# Reading an antibody interface on a UPF0033 domain-containing protein

What kind of surface does this antibody cover? It is a mix of strand and loop, where acidic side chains lie close to a lysine and hydrophobic and aromatic residues surround them. The target is a UPF0033 domain-containing protein from Pseudoalteromonadaceae, and the sequence shown may be one domain of it. Structures and outcomes alike are computed: each binding verdict rests on how a predicted interface scores, not on a measurement.

Target sequence: MLTVDLRGYKCPQQFIQFKLGLNKAISAQQAVTFTFNAAEATDDMQRFLEKHHYHFKIDLELGVLTVEPIRV

Starting antibody, heavy and light variable domains: VH: QVQLVQSGAEVKKPGASVKVSCKASGYPFTSGAINWVRQAPGQGLEWMGWINPNSGSTNYAQKVQGRVTMTADTSTSTAYMDLRSLRSDDTAVYYCARRSFNYYNLTFYGLDVWGQGTTVTVSS VL: DIVMTQTPLSLSVTPGQPASISCKSSQSLLYGSHSDNLYWYLQKPGQPPQLLIYENNKRASGVPDRFSGSGSGTDFTLKISRVEAEDVGIYYCMQNLQGRKTFGQGTKVEIK

The predicted pose of the binder on its target:
């Protein structure tokens, strides 16, 4: 399982790092867990995942976003 | 054994403040958020807010916004809820509860561990 | 904030009979692609609440299989297939969408 810490980045760099981590996970056929700052806005990442039909779960209070490599 | 142990009962007058503690043990304290939930006598559960001990970030229910401060001390694995400008309708049992994520099965549990509760009575 | 409405507010059940509790949210609780951000708790007399069901339909550790959650989106149901004396208490649904929680009003379950 891959982990990517996004807490050190601000937009737009944070979204770039999110996409890079996601592409790595897809290539490796592994789930990926992103950590972000609690209560941080994550709308862009969620919209991207929804648009591209990824399985994901997000918790804003824990600052955790998990993505499975399998699309719906 | 995962456990949340709260400070003892408090009796306060209107206008005072109360600070309730919640000591965590049996898990990495920064791996989960601490939520505070209260229950007035004969009433349902009311969420007050949470603190993420890792970041120090908080989120408060609108009803108590401006009167509550939630903090965490990672060196003692203890969360605190400080409620100010107390009114008689703040009389309740105050619970702390853990919200956590399991990295092995990628699961977000609800409030899976609760403290024993702290009774706060506000009366003139 | 999302409003959670439970019905009924009180149930009196003969031991061994089923019970059903409805929980409706003011907006969809679906998060991610496949899970509803909906939880069920039981508060037994004199005790703190305890988690029964997480993510709408998954039983917490140690919860008997006579408890089941179902529904999706805005309409959710907790069922107890055969109510036992130890199931007495107040049942609450809770949503956790967008990092802010709200509880339903509670449903008191008693043995008649």
């Amino acid at each position: 399982m891959l982990t990517v810490d996004l807490r050190g980045y601000k937009c737009p760099q944070q979204f770039i790092q999110f996409k890079l981590g996601l592409n790595k996970a897809i290539s490796a056929q592994q789930a990926v867990t992103f950590t972000f700052n609690a209560a941080e806005a994550t709308d862009d990442m969620q919209r991207f995942l929804e648009k591209h039909h990824y399985h994901f779960k997000i918790d804003l209070e824990l600052g955790v976003l998990t993505v499975e490599p399998i699309r719906v | 054994q995962v456990q949340l142990v709260q400070s003892g009962a408090e009796v306060k007058k209107p206008g005072a403040s109360v600070k309730v503690s919640c000591k965590a043990s049996g898990y990495p304290f920064t791996s989960g958020a601490i939520n505070w939930v209260r229950q007035a006598p004969g009433q349902g559960l009311e969420w007050m807010g949470w603190i993420n001990p890792n970041s120090g970030s908080t989120n408060y229910a609108q009803k108590v916004q401006g009167r509550v401060t939630m903090t965490a001390d990672t060196s003692t694995s203890t969360a605190y809820m400080d409620l100010r400008s107390l009114r008689s309708d703040d009389t309740a049992v105050y619970y702390c509860a853990r919200r956590s994520f399991n990295y092995y099965n990628l699961t977000f549990y609800g409030l899976d561990v609760w403290g024993q509760g702290t009774t706060v009575t506000v009366s003139s | 904030d999302i409003v959670m409405t439970q019905t009924p507010l009180s149930l009196s059940v003969t031991p061994g009979q089923p019970a059903s509790i409805s929980c409706k949210s003011s907006q969809s609780l679906l998060y991610g692609s496949h899970s509803d951000n909906l939880y069920w708790y039981l508060q037994k007399p004199g005790q703190p609440p305890q988690l029964l069901i997480y993510e709408n339909n998954k039983r917490a550790s140690g919860v008997p299989d006579r408890f089941s959650g179902s529904g999706s989106g805005t309409d959710f149901t907790l069922k107890i297939s055969r109510v036992e004396a130890e199931d007495v208490g107040i049942y609450y649904c809770m949503q956790n969408l967008q990092g802010r929680k709200t509880f339903g009003q509670g449903t008191k379950v008693e043995i008649k």

Residues are numbered sequentially along each chain. At the start, heavy Arg99 pairs with target Asp59, while heavy Ala33, Asn35 and Trp50 gather around target Glu61. Heavy Phe108 lies across target Lys57, Asp59, Leu62 and Val64. On the light chain, Glu55 forms a salt bridge with target Lys57, and Lys101 forms one with target Glu61. This design is the first baseline, and a variant replaces it only if predicted to bind better.

## 1. What if heavy Arg99 and light Ser33 both become acidic?

The variant is heavy R99E/light S33D. In CDR-H3, Arg99 forms a salt bridge with target Asp59 and lies against Glu61 and Leu62; in CDR-L1, Ser33 touches target His55. Computed binding goes down sharply, and the baseline stays. The model no longer places the antibody reliably, so there are no new contacts to read. A likely reason is repulsion, since Glu99 would bring negative charge to a site already holding Asp59 and Glu61.

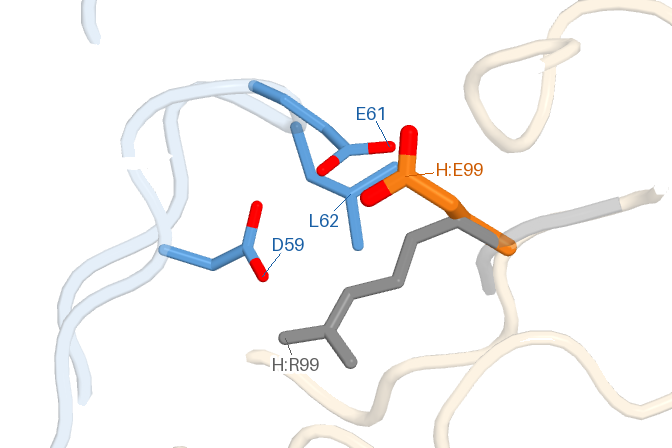
Heavy R99E laid onto the earlier design's pose, with the old side chain in gray, the new one in orange and target Asp59, Glu61 and Leu62 in blue. Dashes in these pictures mark polar contacts in a single prediction; the description keeps to bonds found in a majority of the models.

## 2. Does heavy Tyr103 need to be aromatic?

Heavy Y103D/light G32S tests this. Tyr103, in CDR-H3, rests on target Met1 and Thr33, while light Gly32, in CDR-L1, only grazes Phe56. Computed binding holds level, so the baseline is kept. Asp103 still meets Met1 but leaves Thr33, and Ser32 makes only faint contact with His55 and Phe56. Heavy Arg99 also gains a salt bridge with Glu61, which may offset the lost tyrosine contact.

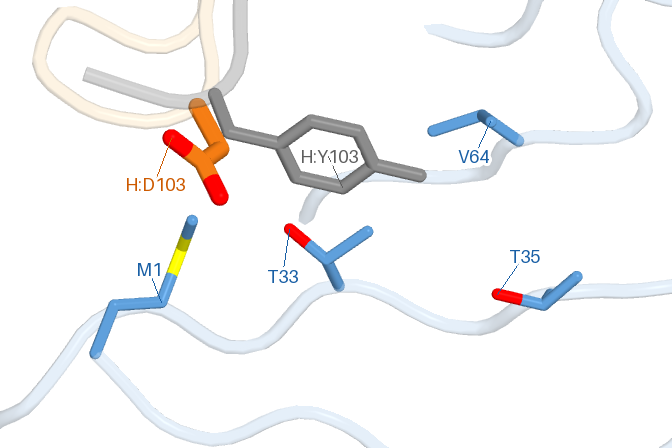
Heavy Y103D beside target Met1, Thr33, Thr35 and Val64.

## 3. What does a longer, basic side chain do at heavy 52?

The variant is heavy N52R/light K101H. Asn52, in CDR-H2, touches target Ala38, and its side chain hydrogen-bonds to the backbone of Glu61. Light Lys101, in CDR-L3, forms a salt bridge with Glu61. The pair is predicted to strengthen binding, and both substitutions are carried forward in a new baseline.

Arg52 keeps Ala38 and now hydrogen-bonds to the backbone of Leu62; His101 hydrogen-bonds to Glu61. Elsewhere, Arg99 adds a salt bridge with Glu61, and the backbone of heavy Leu106 hydrogen-bonds to Lys57, though light Tyr31 loses its contact with Lys57. The broader polar network probably helps, but the two substitutions cannot be credited separately.

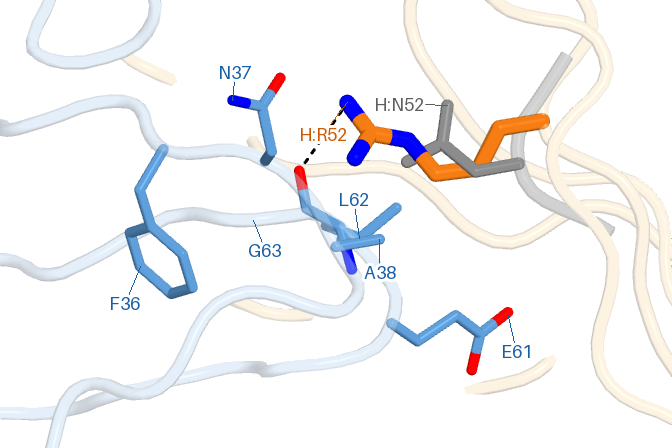
Heavy N52R beside target Phe36, Asn37, Ala38, Glu61, Leu62 and Gly63.

## 4. Do heavy Asn54 and light Asn37 matter?

Heavy N54H/light N37P alters two residues at the margin. Asn54, in CDR-H2, lies loosely near target Arg7, and light Asn37, in CDR-L1, is just as loosely near Ile58. The variant is predicted to bind about as well as the baseline, which stays. His54 remains a weak neighbor of Arg7, and Pro37 has no lasting target contact. Light Asn96 gains a hydrogen bond to Glu61 while light His34 loses one to His55. Because neither original residue held much, little was at stake.

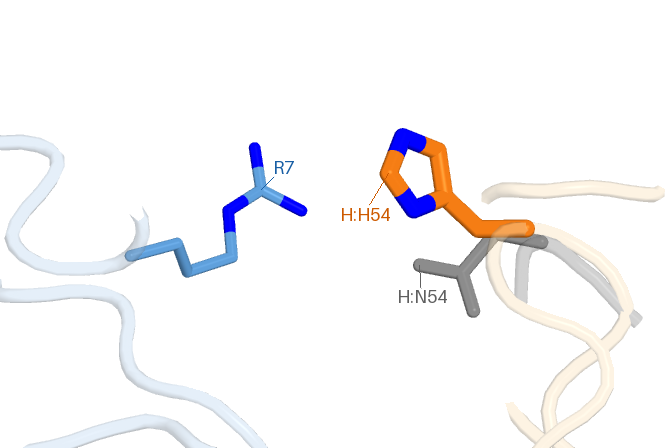
Heavy N54H beside target Arg7.

## 5. Can Tyr and Leu stand in at heavy 52 and 108?

The variant is heavy R52Y/F108L. Arg52 touches target Ala38 and hydrogen-bonds to the backbone of Leu62. Phe108, in CDR-H3, spreads over Lys57, Ile58, Asp59, Leu62 and Val64. Computed binding goes down, and the baseline is unchanged. Tyr52 makes only slight contact with Glu61 and Leu62, without the hydrogen bond, and Leu108 keeps just Lys57 and Asp59. Both losses plausibly contribute, and this pair cannot separate them.

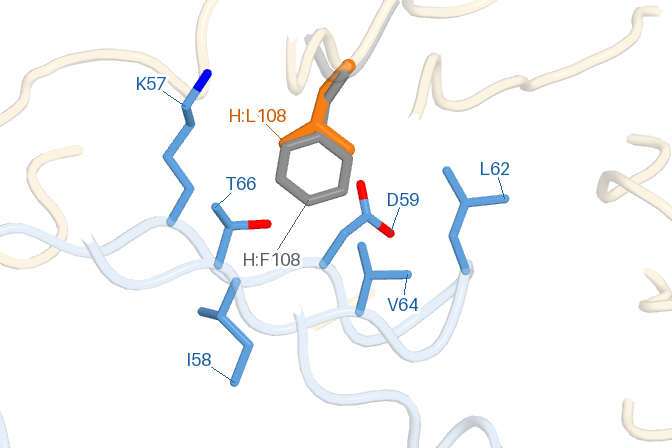
Heavy F108L beside target Lys57, Ile58, Asp59, Leu62, Val64 and Thr66.

## 6. Is a salt bridge to target Arg7 worth having?

Heavy N54D/L106V offers one. Asn54 is only loosely near Arg7, whereas Leu106, in CDR-H3, lies on target Met1 and hydrogen-bonds to Lys57 through its backbone. Computed binding barely moves from the baseline, which is retained. Asp54 does form the salt bridge with Arg7. Val106 keeps both earlier contacts and adds Thr66, but heavy Phe101 leaves Thr66 and Phe108 leaves Leu62. These gains and losses may cancel.

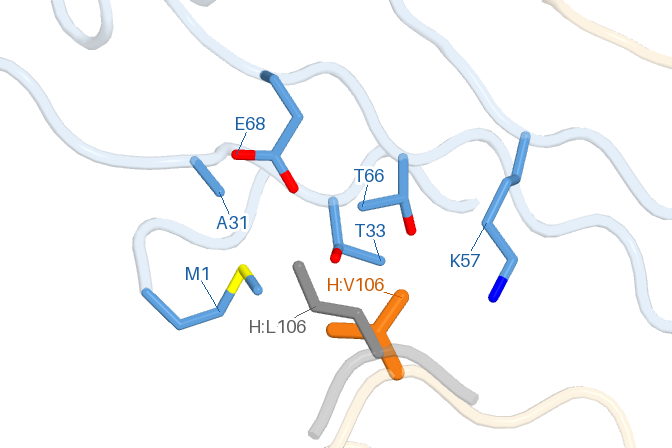
Heavy L106V beside target Met1, Ala31, Thr33, Lys57, Thr66 and Glu68.

## 7. Can the charges at heavy 99 and light 55 be removed together?

The variant is heavy R99Y/light E55V. Arg99 has salt bridges with target Asp59 and Glu61, and light Glu55, in CDR-L2, has one with Lys57. The double substitution is predicted to weaken binding relative to the baseline, so neither change is kept. Tyr99 hydrogen-bonds to Asp59 and touches Asp59, Glu61 and Leu62, but Val55 has no lasting target contact. Losing the charge pairing with Lys57 is a likely cost, although this variant alone cannot prove it.

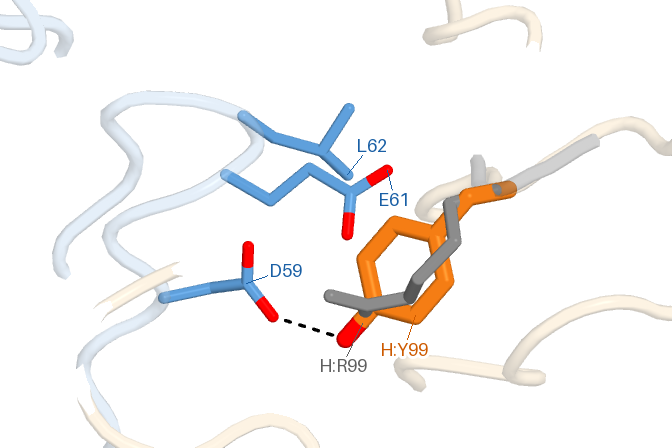
Heavy R99Y beside target Asp59, Glu61 and Leu62.

## 8. How does heavy F108L fare beside a different partner?

Here it is joined by light S33T. Phe108 again covers Lys57, Ile58, Asp59, Leu62 and Val64, while light Ser33 has only a faint contact with target His55. The outcome is neutral, and the baseline stays. Leu108 narrows to Lys57 and Asp59, while the side chain of Thr33 hydrogen-bonds to the backbone of Tyr54. That new bond may compensate for the smaller side chain at 108.

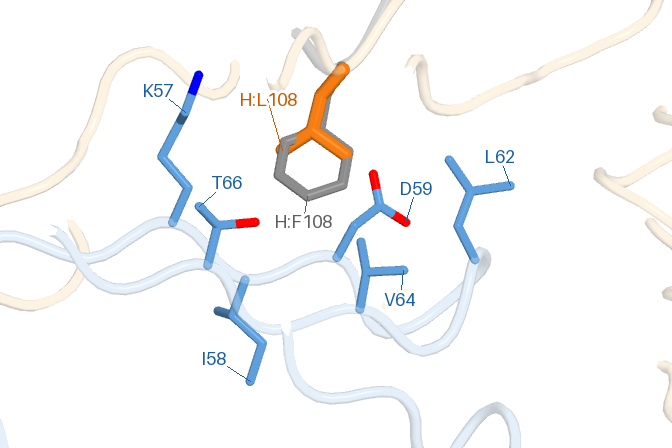
Heavy F108L beside target Lys57, Ile58, Asp59, Leu62, Val64 and Thr66.

## 9. Does light Tyr31 need its hydroxyl?

Heavy L106V/light Y31F removes it. Leu106 touches target Met1 and hydrogen-bonds to Lys57 through its backbone; light Tyr31, in CDR-L1, touches Gln46 and Ile58. Against the baseline, predicted binding is essentially unchanged, and nothing is carried forward. Val106 keeps the backbone hydrogen bond and trades Met1 for Thr66, while Phe31 sits on Lys57. An aromatic ring remains at 31, which may be why the hydroxyl is not missed.

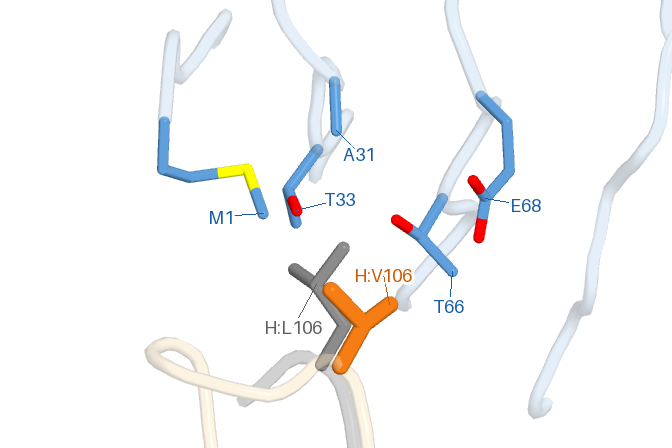
Heavy L106V beside target Met1, Ala31, Thr33, Thr66 and Glu68.

## 10. What if heavy 52 becomes His and light 96 becomes acidic?

The variant is heavy R52H/light N96D. Arg52 touches target Ala38 and hydrogen-bonds to the backbone of Leu62, and light Asn96, in CDR-L3, hydrogen-bonds to Asp59. Computed binding goes down by a wide margin, leaving the baseline in place. His52 touches Leu62 but makes no hydrogen bond, and Asp96 now faces Asp59 with the same charge. That repulsion probably hurts, as may the loss of arginine's reach.

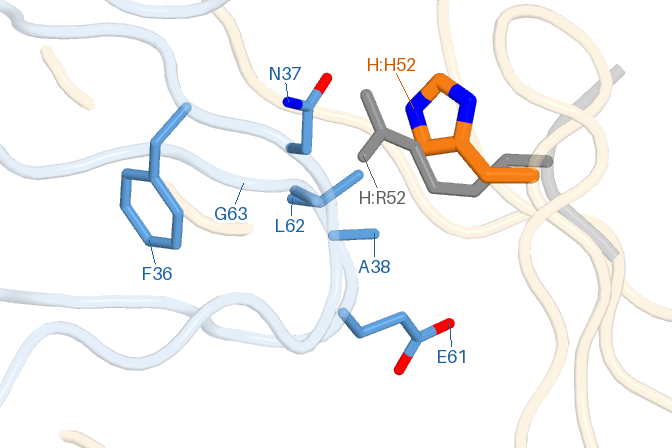
Heavy R52H beside target Phe36, Asn37, Ala38, Glu61, Leu62 and Gly63.

## 11. Would two leucines suit heavy 33 and 103?

Heavy A33L/Y103L makes both positions more greasy. Ala33, in CDR-H1, touches target Glu61, and Tyr103 touches Thr33. No real change in predicted binding follows, so the baseline remains. Leu33 reaches Glu61 and Leu62, and Leu103 meets Met1, Thr3 and Thr33. The extra contact brings no visible benefit, perhaps because a nonpolar side chain offers acidic Glu61 little.

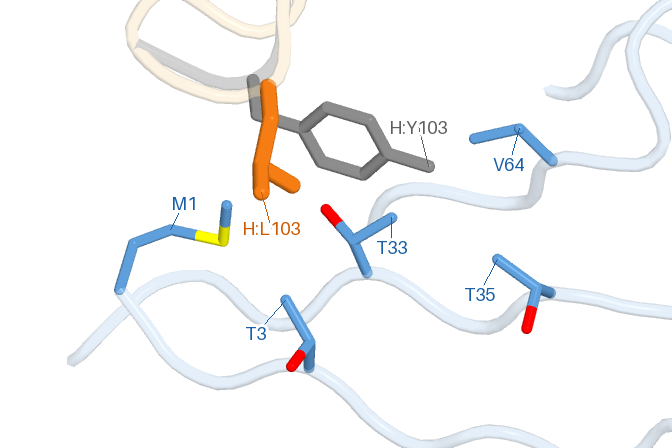
Heavy Y103L beside target Met1, Thr3, Thr33, Thr35 and Val64.

## 12. What happens when heavy R99Y keeps light Glu55 in place?

The variant is heavy R99Y/light S35A. Arg99 holds target Asp59 and Glu61 by salt bridges, while light Ser35, in CDR-L1, has no steady target contact. Binding is predicted to strengthen, and both substitutions enter the new baseline.

Tyr99 hydrogen-bonds to Asp59 and touches Asp59, Glu61 and Leu62. Ala35 touches Lys57, as do light Tyr31 and His34. Tyrosine seems able to replace the charge with polar and aromatic contact. The earlier fall with E55V therefore points towards the lost Glu55, unless S35A is what rescues this pair.

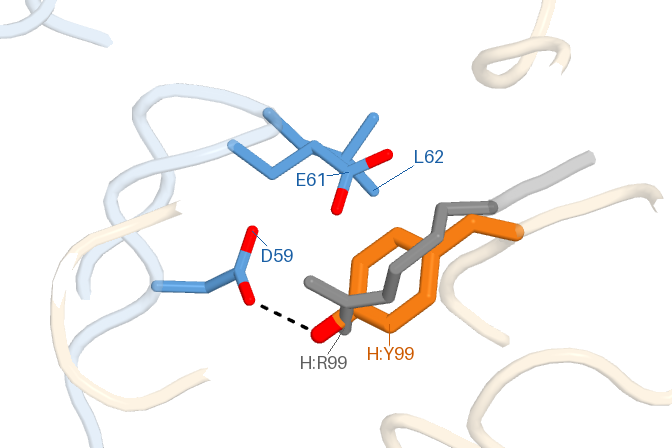
Heavy R99Y beside target Asp59, Glu61 and Leu62.

## 13. Can heavy 99 and light 34 turn nonpolar?

Heavy Y99M/light H34L asks this of the new baseline. Tyr99 hydrogen-bonds to target Asp59, and light His34, in CDR-L1, touches His55 and Lys57. Computed binding goes down steeply, and the baseline holds. Met99 keeps Glu61 and Leu62 but loses Asp59 altogether. Leu34 actually touches more, adding Phe56 and Glu68. The likelier cause is that methionine cannot replace tyrosine's hydrogen bond, though the pair leaves some doubt.

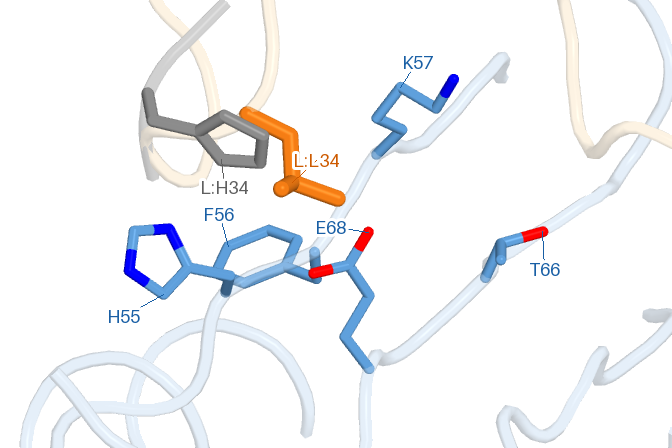
Light H34L beside target His55, Phe56, Lys57, Thr66 and Glu68.

## 14. Can polar or charged groups replace heavy Trp50 and Phe108?

The variant is heavy W50N/F108R. Trp50, in CDR-H2, lies on target Glu61; Phe108 covers Lys57, Asp59, Leu62 and Val64. The variant is predicted to weaken binding, and the baseline survives. Asn50 hydrogen-bonds to Glu61, but Arg108 sits by Lys57 with like charge, and the whole antibody shifts on the target. Repulsion at Lys57 and the loss of two large aromatic side chains are plausible causes.

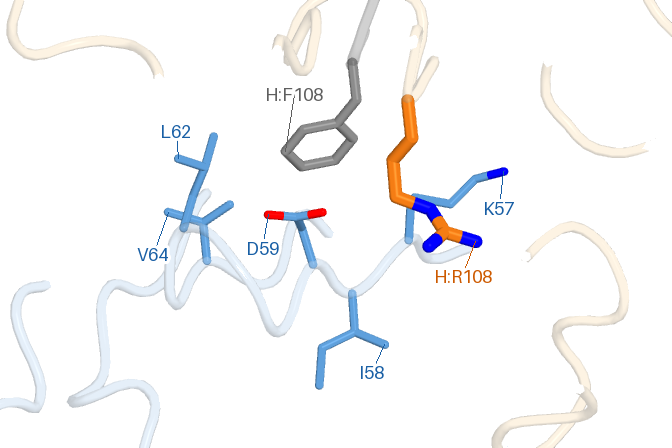
Heavy F108R beside target Lys57, Ile58, Asp59, Leu62 and Val64.

## 15. Does a small hydroxyl help at heavy 33?

Heavy A33T/Y109L introduces one. Ala33 touches target Glu61 without a hydrogen bond, and Tyr109, in CDR-H3, has no steady target contact. Computed binding goes up, so both substitutions join a new baseline. Thr33 keeps its contact with Glu61 and adds a hydrogen bond, while Leu109 still does not touch the target. The new bond is the clearest explanation, but any indirect effect of Y109L is untested.

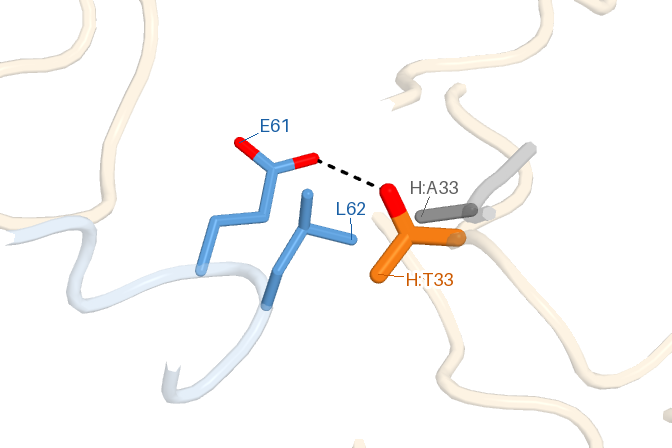
Heavy A33T beside target Glu61 and Leu62.

## 16. What if heavy 106 grows and light 31 loses its ring?

The variant is heavy L106F/light Y31V. Leu106 touches target Met1 and hydrogen-bonds to Lys57 through its backbone, and light Tyr31 rests on Lys57. Predicted binding weakens, and the baseline is kept. Phe106 retains both contacts and adds Ala31, whereas Val31 leaves Lys57 for Phe56. Light Ser33 also loses its contacts with Phe56. Losing the aromatic contact with Lys57 may matter, but the larger Phe106 is not cleared of blame.

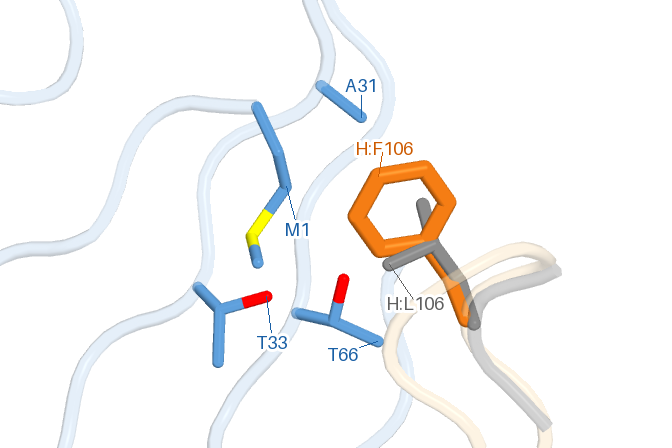
Heavy L106F beside target Met1, Ala31, Thr33 and Thr66.

## 17. Can heavy Asn35 and Leu106 be trimmed back?

Heavy N35G/L106S shortens both. Asn35, in CDR-H1, hydrogen-bonds to target Glu61; Leu106 touches Met1 and hydrogen-bonds to Lys57 through its backbone. Computed binding goes down heavily, and the baseline stands. The antibody's placement becomes unreliable, so no new contacts can be described. Glycine has no side chain to bond with Glu61, and serine offers less hydrophobic surface than leucine; either loss could contribute.

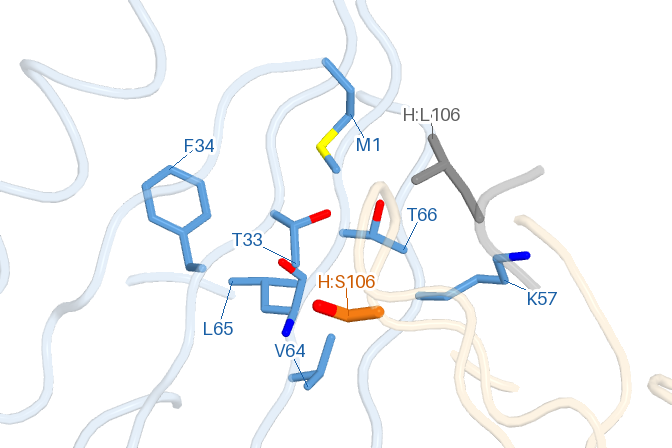
Heavy L106S laid onto the earlier design's pose, beside target Met1, Thr33, Phe34, Lys57, Val64, Leu65 and Thr66.

## Which design comes out best?

The best is the baseline set by heavy A33T/Y109L, which also carries heavy N52R and R99Y and light S35A and K101H. It is predicted to bind far better than the starting antibody.

Final antibody, heavy and light variable domains: VH: QVQLVQSGAEVKKPGASVKVSCKASGYPFTSGTINWVRQAPGQGLEWMGWIRPNSGSTNYAQKVQGRVTMTADTSTSTAYMDLRSLRSDDTAVYYCARYSFNYYNLTFLGLDVWGQGTTVTVSS VL: DIVMTQTPLSLSVTPGQPASISCKSSQSLLYGSHADNLYWYLQKPGQPPQLLIYENNKRASGVPDRFSGSGSGTDFTLKISRVEAEDVGIYYCMQNLQGRHTFGQGTKVEIK

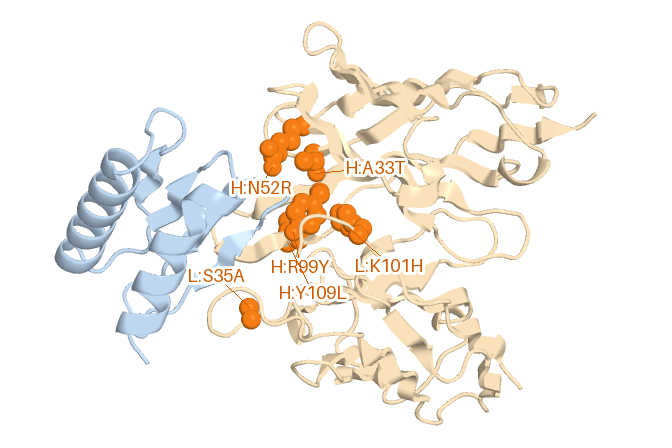
The whole final complex, with the target in pale blue, the binder in pale orange and the side chains that differ from the start as orange spheres.

## What does this target want from a binder?

Around target Asp59 and Glu61, the predictions favor side chains that can hydrogen-bond without negative charge. Heavy Tyr99, Thr33 and Asn35 and light Asn96 and His101 fill that role in the final model. Acidic residues at heavy 99 or light 96, and methionine at heavy 99, appear only in variants that fall sharply, though always with a partner.

At heavy 52, the predictions favor arginine, whose side chain reaches the target's backbone; Tyr and His both occur in weaker pairs. Around target Lys57, they favor keeping light Glu55 for its charge and an aromatic residue at light 31, where Phe is tolerated but Val belongs to a weaker pair. A positive charge at heavy 108 looks unwise. Phe108 offers broad contact, and Leu can pass there with a suitable partner.

Heavy Trp50 is best left alone on present evidence. At heavy 106, Leu or Val looks safer than Phe or Ser. Heavy 54 and 103 tolerate varied chemistry, so they seem poor places to seek large gains. Most substitutions were tested in pairs, so these remain leanings of the predictions, not proven rules.